Reading a designed interface: a minibinder against a Clostridia dTTP/UTP pyrophosphatase

The target is a dTTP/UTP pyrophosphatase from Clostridia, an enzyme that breaks down nucleoside triphosphates; the sequence shown may be one domain of it. The binder is a minibinder of 88 residues.

Target sequence: MRIILASGSPRRVELLKQFVNAIDIIPSSIEEKISSIDQPKQAVMALAYEKGMQVALKYPDALVIASDTVVYKDVILGKPEDYEDAKRMLKLLNNATHDVFTGIALICLDRGLKIVDYERTGVTFNELSDNMICDYLDTGEPFDKAGAYGIQGHGALLVNGIEGDFFNVMGLPLSKLNTMLIQHYNLNLMKRGD

Starting binder sequence: GRRPEDYQVALLGALYEGDLDDVDDPDAPKLILPFGPDEAEELRPFLRDLNERARRIDPDARRMMTTEEQIERAAERLERLAEERRRR

Folding the sequences together gives this model.
């Protein structure tokens, strides 16, 4: 069975390629809209499903893996629009605990099977000075990431701790993904396939 | 955390025009979602949002859509399961 990752995210590609040698990367062209759902778990599930279906319609014999990630602190935080938006997001997350939600969709149309689930991880920030926030913004790392930060790179210096799956914070909850694959597709990442 | 028994058996999506009463049929098409018995009110707007998104991807979105009848039957199934749990 052909496996497609419907994501152009370098982090998701790197995470999944550790376990699947023969994986195709076909980014979705879906514009990201969160407008009608304000609950983070439902929003990421809907976007993961939409991204997955766009690709699955073109490749109905493949197992399509899609995902979507948001940061949640009182409101959903996607990718920042600009420098000032990123600064606003980091100030909101400062010295507090927030949630990272990732939705996962597994779709194979020829098998008539669509599975959607989500994962949540709690993340606590250190107390950051305004100078530290600006120094992080100046790295350029915030601008392609939900909530204006990534736990890797310089973003490691922002985080005091996590509760839950670390890989969920990176954008692909590997444990949840493998559970879904075993249960619904009889496919185990532990038994690496070609 | 979530266990396999916390999952609800999925709706048969518009892709295959299946009946919700066939959810235990291993050959029936399935849309499996993580909605439990107490989440029927969340399920309805979620499925309607998926239908709206489907129309943007494929104008003849029968492969992606759940009918209003299927949505209500799925929500009612969750409500019945919740009622049965309260009686225990």
């Amino acid at each position: 069975m052909r496996i497609i990752l419907a994501s152009g995210s370098p982090r998701r590609v790197e995470l999944l390629k550790q376990f699947v040698n023969a994986i195709d990367i076909i980014p979705s062209s879906i514009e990201e809209k969160i407008s009608s759902i304000d609950q983070p778990k439902q929003a990421v599930m809907a976007l993961a499903y939409e991204k997955g279906m766009q690709v699955a319609l073109k490749y109905p014999d493949a197992l399509v893996i899609a995902s979507d990630t948001v940061v949640y602190k009182d409101v959903i935080l996607g990718k920042p629009e600009d420098y000032e938006d990123a600064k606003r997001m980091l100030k909101l997350l400062n010295n507090a605990t927030h949630d990272v939600f990732t939705g996962i969709a597994l779709i194979c149309l020829d098998r008539g099977l669509k599975i959607v689930d989500y994962e949540r991880t709690g993340v606590t920030f250190n107390e950051l000075s305004d100078n530290m926030i600006c120094d992080y913004l100046d790295t350029g790392e915030p601008f392609d990431k939900a909530g204006a930060y990534g736990i890797q790179g310089h973003g490691a210096l922002l985080v005091n701790g996590i509760e839950g799956d670390f890989f969920n914070v990176m954008g692909l909850p590997l444990s949840k993904l493998n559970t879904m694959l075993i249960q619904h597709y009889n496919l185990n990442l532990m038994k690496r396939g070609d | 955390g979530r266990r396999p028994e916390d999952y609800q058996v999925a709706l048969l999506g518009a892709l295959y025009e299946g009946d919700l009463d066939d959810v235990d049929d291993p050959d029936a098409p399935k849309l499996i979602l993580p909605f439990g018995p107490d989440e029927a009110e969340e399920l309805r707007p979620f499925l309607r949002d998926l239908n709206e998104r489907a129309r943007r991807i494929d104008p003849d979105a029968r492969r992606m859509m759940t009918t209003e009848e299927q949505i209500e039957r799925a929500a009612e199934r969750l409500e019945r399961l919740a009622e049965e749990r309260r009686r225990r």

The structures here are computed, and so are the outcomes: each sequence change is judged by how favorably a structure prediction model rates the resulting interface. Nothing has been measured, so whether any of these designs binds is unknown.

The site on the target has two parts. One is a strand, G112 to Y118, with K114, I115 and V116 at its center and the acidic D117 near its end. The other is a helical surface running from K41 to Q54, where M45, A46, Y49 and M53 offer greasy contacts among charged neighbors such as K41 and E50. L57 and L109 add further hydrophobic surface.

The starting binder meets the strand with its own strand, K30 to L33, whose backbone pairs with G112, K114 and V116. Its first helix lies against the target's helical surface through F46, L50, R53 and I57, with R53 forming a salt bridge to E50. A loop carrying M64 sits near M53. In each step below, mutations are made to the current best design, called the parent.

Step 1 combines the mutations L12F and P29L, both in binder loops. Binding by the L12F/P29L variant is predicted to trail that of the parent. Residue 12 has no steady target contact before or after. In the parent, P29 packs against the target's G112; L29 covers both G112 and K114, and the binder's I32 also gains L113. The contacts therefore look slightly richer, and they do not explain the loss. The parent stays as it was.

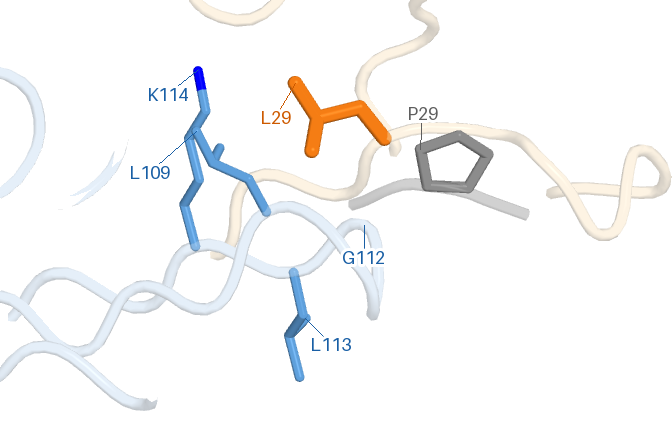
The P29L mutation, with the old side chain in gray, the new one in orange and target residues L109, G112, L113 and K114 in blue. Dashes in these pictures mark polar contacts in a single prediction; the text counts only contacts that most of the models share.

Step 2 pairs L33Y, on the binder's strand, with P34E, in the loop just after it. In our computational screen, L33Y with P34E is predicted to weaken binding by a wide margin. In the parent, L33 rests on the target's V116, while P34 touches M45, D117 and Y118. The model finds no trustworthy placement for the variant, so there are no new contacts to read. One likely contributor is charge, since P34E puts an acid where the parent's proline meets the acidic D117. The parent is kept.

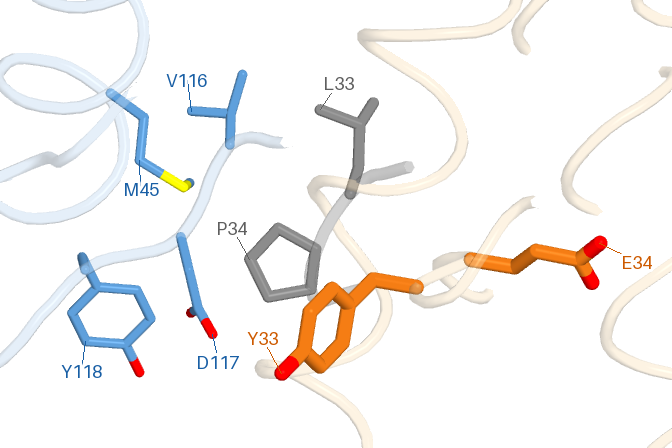
The P34E and L33Y mutations laid onto the earlier design's pose, near target residues M45, V116, D117 and Y118.

Step 3 brings together I32V, in the middle of the binder's strand, and M64Y, in the loop after the first helix. Variant I32V/M64Y on the binder; predicted affinity increased relative to the parent. V32 keeps everything I32 had: backbone pairing with K114 and V116, and packing on I115 and H184. Residue 64 changes more. M64 touches only M53 and makes a backbone hydrogen bond to Y49, whereas Y64 packs on M53, L57 and L109, and its backbone bonds to K114 instead. The larger aromatic side chain probably helps by covering more hydrophobic surface. Both mutations carry forward into the new parent.

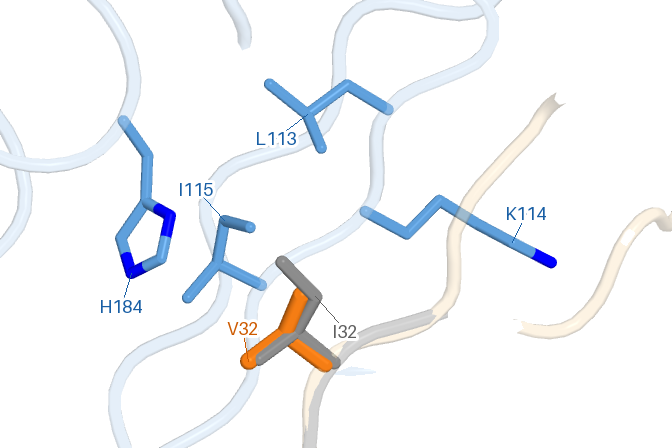
The I32V mutation beside target residues L113, K114, I115 and H184.

Step 4 tries L31Y, on the strand, and E42S, at the first helix. Effect on predicted affinity, L31Y with E42S: detrimental. L31 packs on the target's K114; Y31 still does, and adds hydrogen bonds to Y49 and K114. E42 sits only loosely near Q39 and Q42, and S42 keeps just the faint contact with Q42. Elsewhere the binder's Y7 gains a hydrogen bond to D117, while P29 loses G112. New hydrogen bonds do not guarantee a better interface, and these contacts leave the result unexplained. The parent is unchanged.

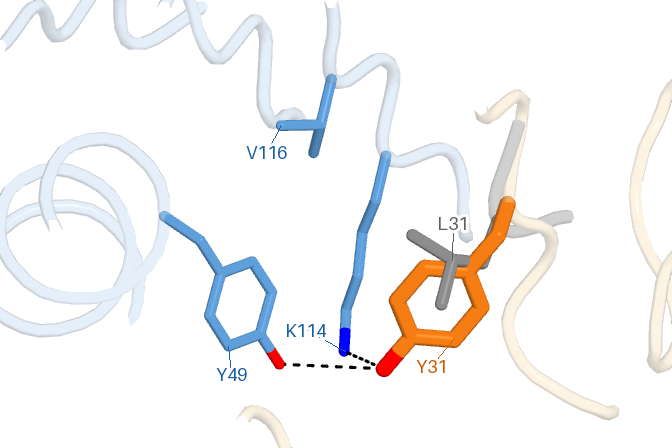
The L31Y mutation near target residues Y49, K114 and V116.

Step 5 makes two small changes on the first helix, E42N and D49E. Within the binder, the E42N/D49E change is not expected to alter its affinity for the target appreciably. N42 gains a hydrogen bond to the target's Q39, and E49 packs on I37, which D49 only grazes. Both spots appear to lie at the edge of the interface, which may be why modest polar swaps matter little. Neither mutation is carried forward.

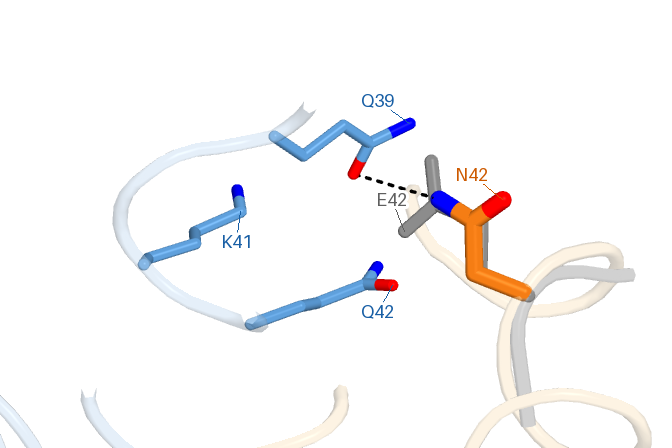
The E42N mutation facing target residues Q39, K41 and Q42.

Step 6 joins F35N, in the loop before the first helix, with E42Q. Binding by the F35N/E42Q variant is predicted to fall far short of the parent's. F35 lightly touches the target's Q42 and M45, and N35 has no lasting contact at all. Q42 on the binder, by contrast, gains packing on the target's Q39 and Q42 and a backbone hydrogen bond to Q42. Replacing an aromatic residue with a polar one near M45 probably costs something, though the pair cannot be separated. The parent remains.

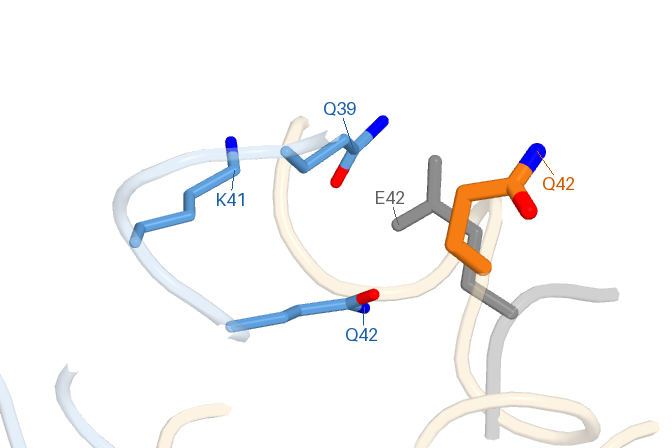
The E42Q mutation facing target residues Q39, K41 and Q42.

Step 7 trims two side chains, with I57V on the first helix and Y64L in the loop beyond it. In our computational screen, I57V with Y64L is predicted to weaken binding severely. I57 covers E50, M53, Q54 and L57, while V57 keeps only Q54. L64 still reaches M53 and L57, but loses L109 and the backbone hydrogen bond to K114. Both new side chains are smaller, so the likeliest reading is hydrophobic surface left poorly covered. The parent is retained.

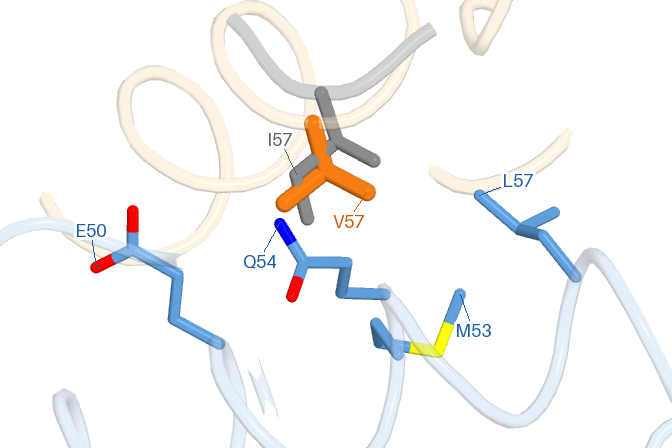
The I57V mutation beside target residues E50, M53, Q54 and L57.

Step 8 tests Q8A, on the binder's first strand, with L31S, on the strand that meets the target. Variant Q8A/L31S on the binder; predicted affinity decreased sharply relative to the parent. Q8 has no steady target contact, whereas L31 packs on K114. The model is not confident where the variant sits, so its contacts cannot be compared. Serine is small and polar and cannot replace leucine's hydrophobic bulk, which may be part of the cause. Neither mutation is kept.

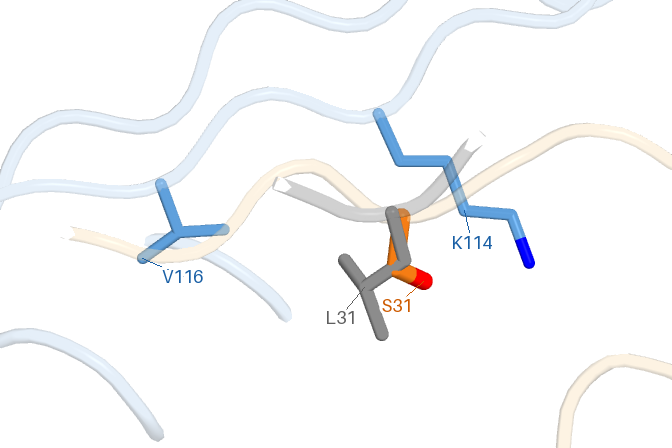
The L31S mutation near target residues K114 and V116.

Step 9 combines R56F, on the first helix, with Y64N. Effect on predicted affinity, R56F with Y64N: detrimental. R56 only brushes the target's E50, and F56 finds no lasting partner. N64 keeps M53 and the backbone hydrogen bond to K114, but gives up L57 and L109. A short polar side chain probably suits this greasy patch less well than tyrosine. The parent stands.

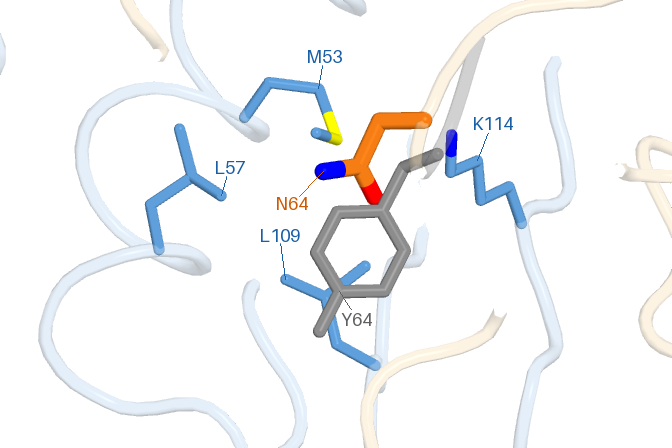
The Y64N mutation beside target residues M53, L57, L109 and K114.

Step 10 places F46K on the first helix and Y64H in the loop. Within the binder, the F46K/Y64H change is predicted to decrease its affinity for the target greatly. F46 packs on Q42, M45 and A46 of the target, and Y64 on M53, L57 and L109. With both replaced, the model offers no pose worth trusting. Lysine brings a charge to a spot where an aromatic ring met M45 and A46, a plausible cost. The parent is not replaced.

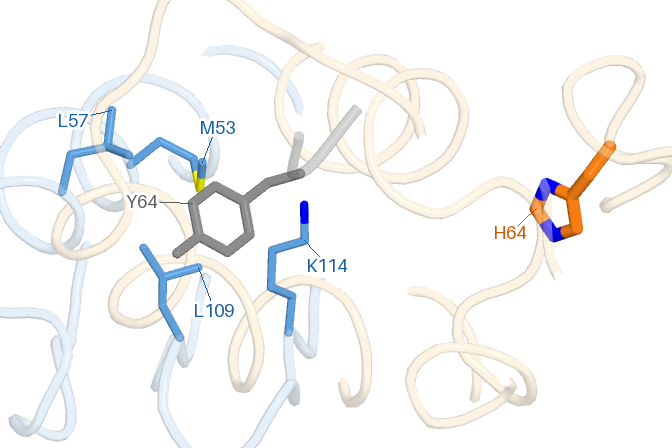
The Y64H mutation laid onto the earlier design's pose, near target residues M53, L57, L109 and K114.

Step 11 sets V32Q in the strand and D49L on the first helix. Binding by the V32Q/D49L variant is predicted to trail the parent's by a large margin. Q32 keeps the backbone pairing and I115, but loses H184. L49 packs on I37 and A46, which D49 only grazes. The whole binder also shifts: E42 gains a salt bridge with K41, while P29 loses G112 and I57 loses M53. Polar glutamine may suit this hydrophobic contact poorly, but the shift blurs any single cause. Both mutations are dropped.

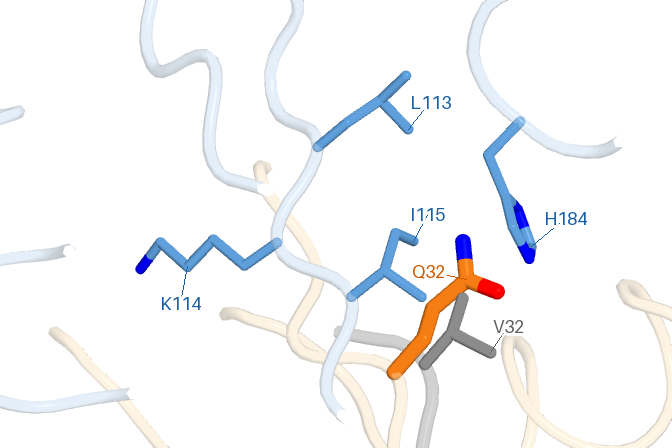
The V32Q mutation beside target residues L113, K114, I115 and H184.

Step 12 returns to P34E, now with E42Y. In our computational screen, P34E with E42Y is predicted to weaken binding. This time the pose is readable. E34 pairs through its backbone with V116 and packs on D117 and Y118, but loses M45 and sits close to D117, a like charge. Y42 packs on Q39. Repulsion between the two acids is a reasonable explanation, and one that also fits step 2. The parent is unchanged.

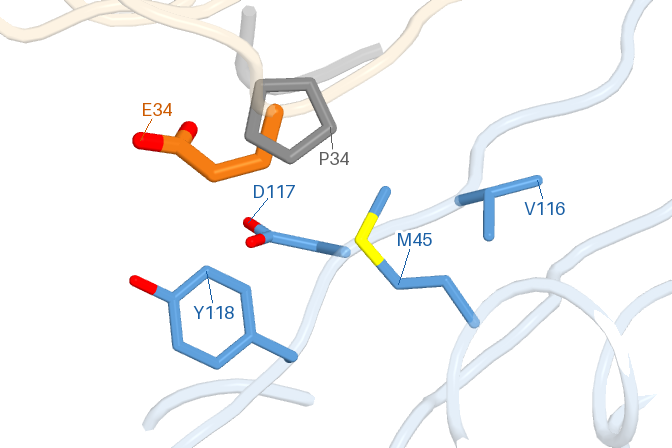
The P34E mutation near target residues M45, V116, D117 and Y118.

Step 13 joins R3M, in a loop near the start of the chain, with F46V. Variant R3M/F46V on the binder; predicted affinity decreased steeply relative to the parent. R3 has no steady target contact, while F46 packs on Q42, M45 and A46. No reliable pose emerges for the variant. Valine is hydrophobic but much smaller than phenylalanine, so lost bulk is a likely factor. The parent is kept.

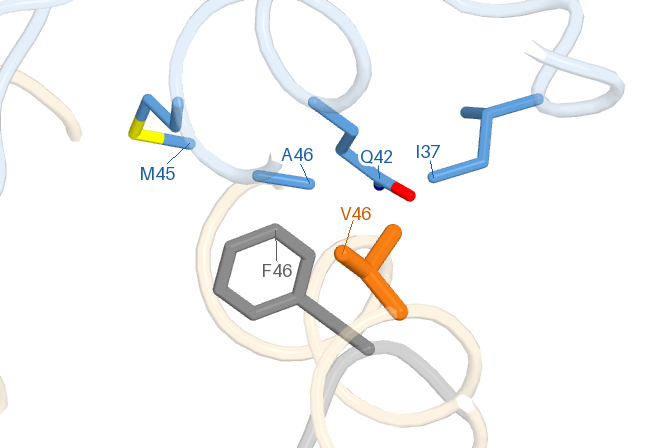
The F46V mutation laid onto the earlier design's pose, near target residues I37, Q42, M45 and A46.

Step 14 pairs F46S with Y64M. Effect on predicted affinity, F46S with Y64M: strongly detrimental. Y64M restores the starting residue in the loop, while F46S removes the ring that meets M45 and A46. Again the model commits to no placement. Serine's small size and polarity probably hurt, though the two changes cannot be told apart. Neither is carried forward.

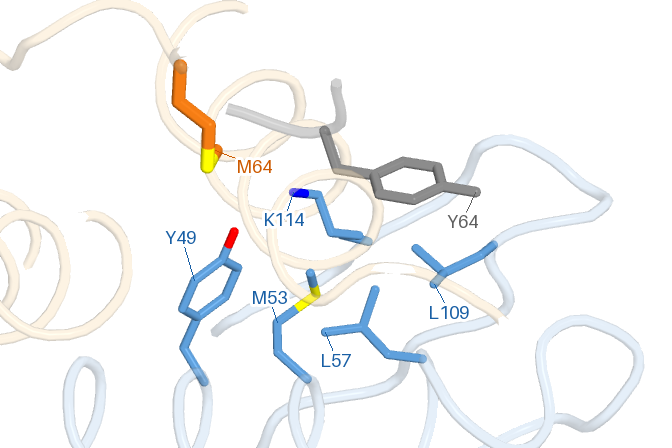
The Y64M mutation laid onto the earlier design's pose, near target residues Y49, M53, L57, L109 and K114.

Step 15 combines L31I, on the strand, with A54L, on the first helix. Within the binder, the L31I/A54L change is predicted to increase its affinity for the target. I31 keeps K114 and adds Y49. A54 has no steady target contact, but L54 packs on M53, even as I57 lets go of M53 and L57. Added hydrophobic contact is the probable benefit. Both mutations join the new parent.

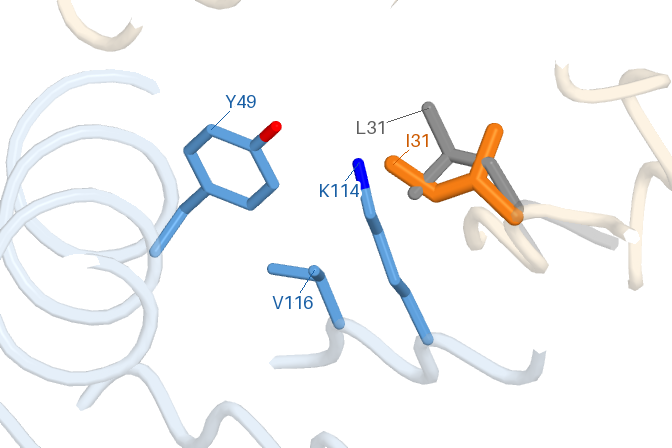
The L31I mutation near target residues Y49, K114 and V116.

Step 16 tests L15D, in a loop away from the target, and K30R, on the strand. Binding by the L15D/K30R variant is predicted to surpass that of the parent. Residue 15 touches nothing on the target before or after, and R30 repeats K30's contacts: backbone pairing with G112 and K114, and packing on L113. The differences lie elsewhere. R2 gains a hydrogen bond to and packing on Y118, and Y7 trades its packing on G112 and K114 for a hydrogen bond to D117. How the mutations bring this about is unclear. Both are carried forward.

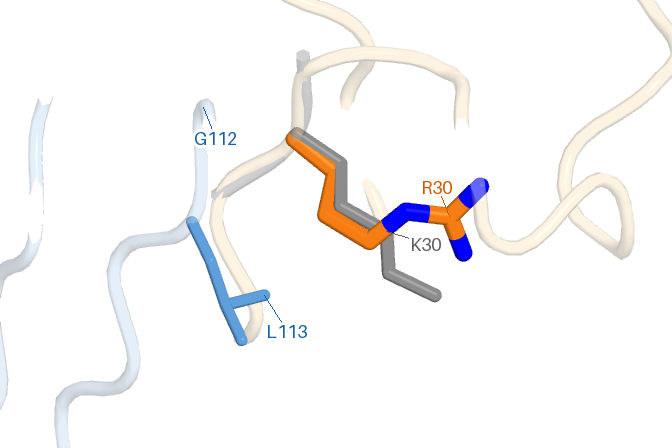
The K30R mutation beside target residues G112 and L113.

The step 16 design is the best overall, and is predicted to be far better than the start. It carries L15D, K30R, L31I, I32V, A54L and M64Y.

Final binder sequence: GRRPEDYQVALLGADYEGDLDDVDDPDAPRIVLPFGPDEAEELRPFLRDLNERLRRIDPDARRYMTTEEQIERAAERLERLAEERRRR

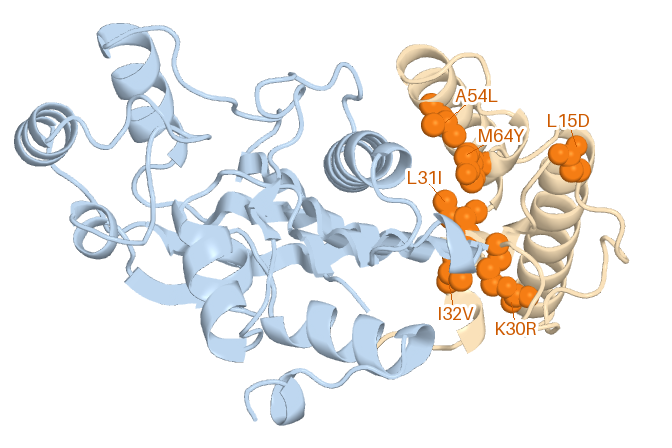
The whole final complex, with the target in pale blue, the binder in pale orange and the side chains that differ from the start as orange spheres.

For this target, the predictions favor a binder strand that pairs with G112, K114 and V116 and carries hydrophobic side chains. Isoleucine at 31 and valine at 32 appear in the improved designs, while tyrosine or serine at 31 and glutamine at 32 appear only in weaker ones. Leucine at 33 covers V116, and proline at 34 seems the safer choice: glutamate there loses in both attempts, beside D117. Basic or hydrogen-bonding groups suit that acidic end better, as R2 and Y7 do in the final model.

Against the target's helices, the predictions favor phenylalanine at 46 over M45 and A46; lysine, valine and serine all fare far worse. Isoleucine at 57 and leucine at 54 add hydrophobic cover near M53, and R53 answers E50 with opposite charge. At 64, tyrosine spans M53, L57 and L109, and leucine, asparagine, histidine and methionine all appear in weaker variants. Position 42 is less clear: asparagine is tolerated, while serine, glutamine and tyrosine appear only in losing pairs.

Because every step changes two residues, these lessons are tendencies, not proofs. What to avoid is small or polar side chains over the greasy patches, and acids near D117.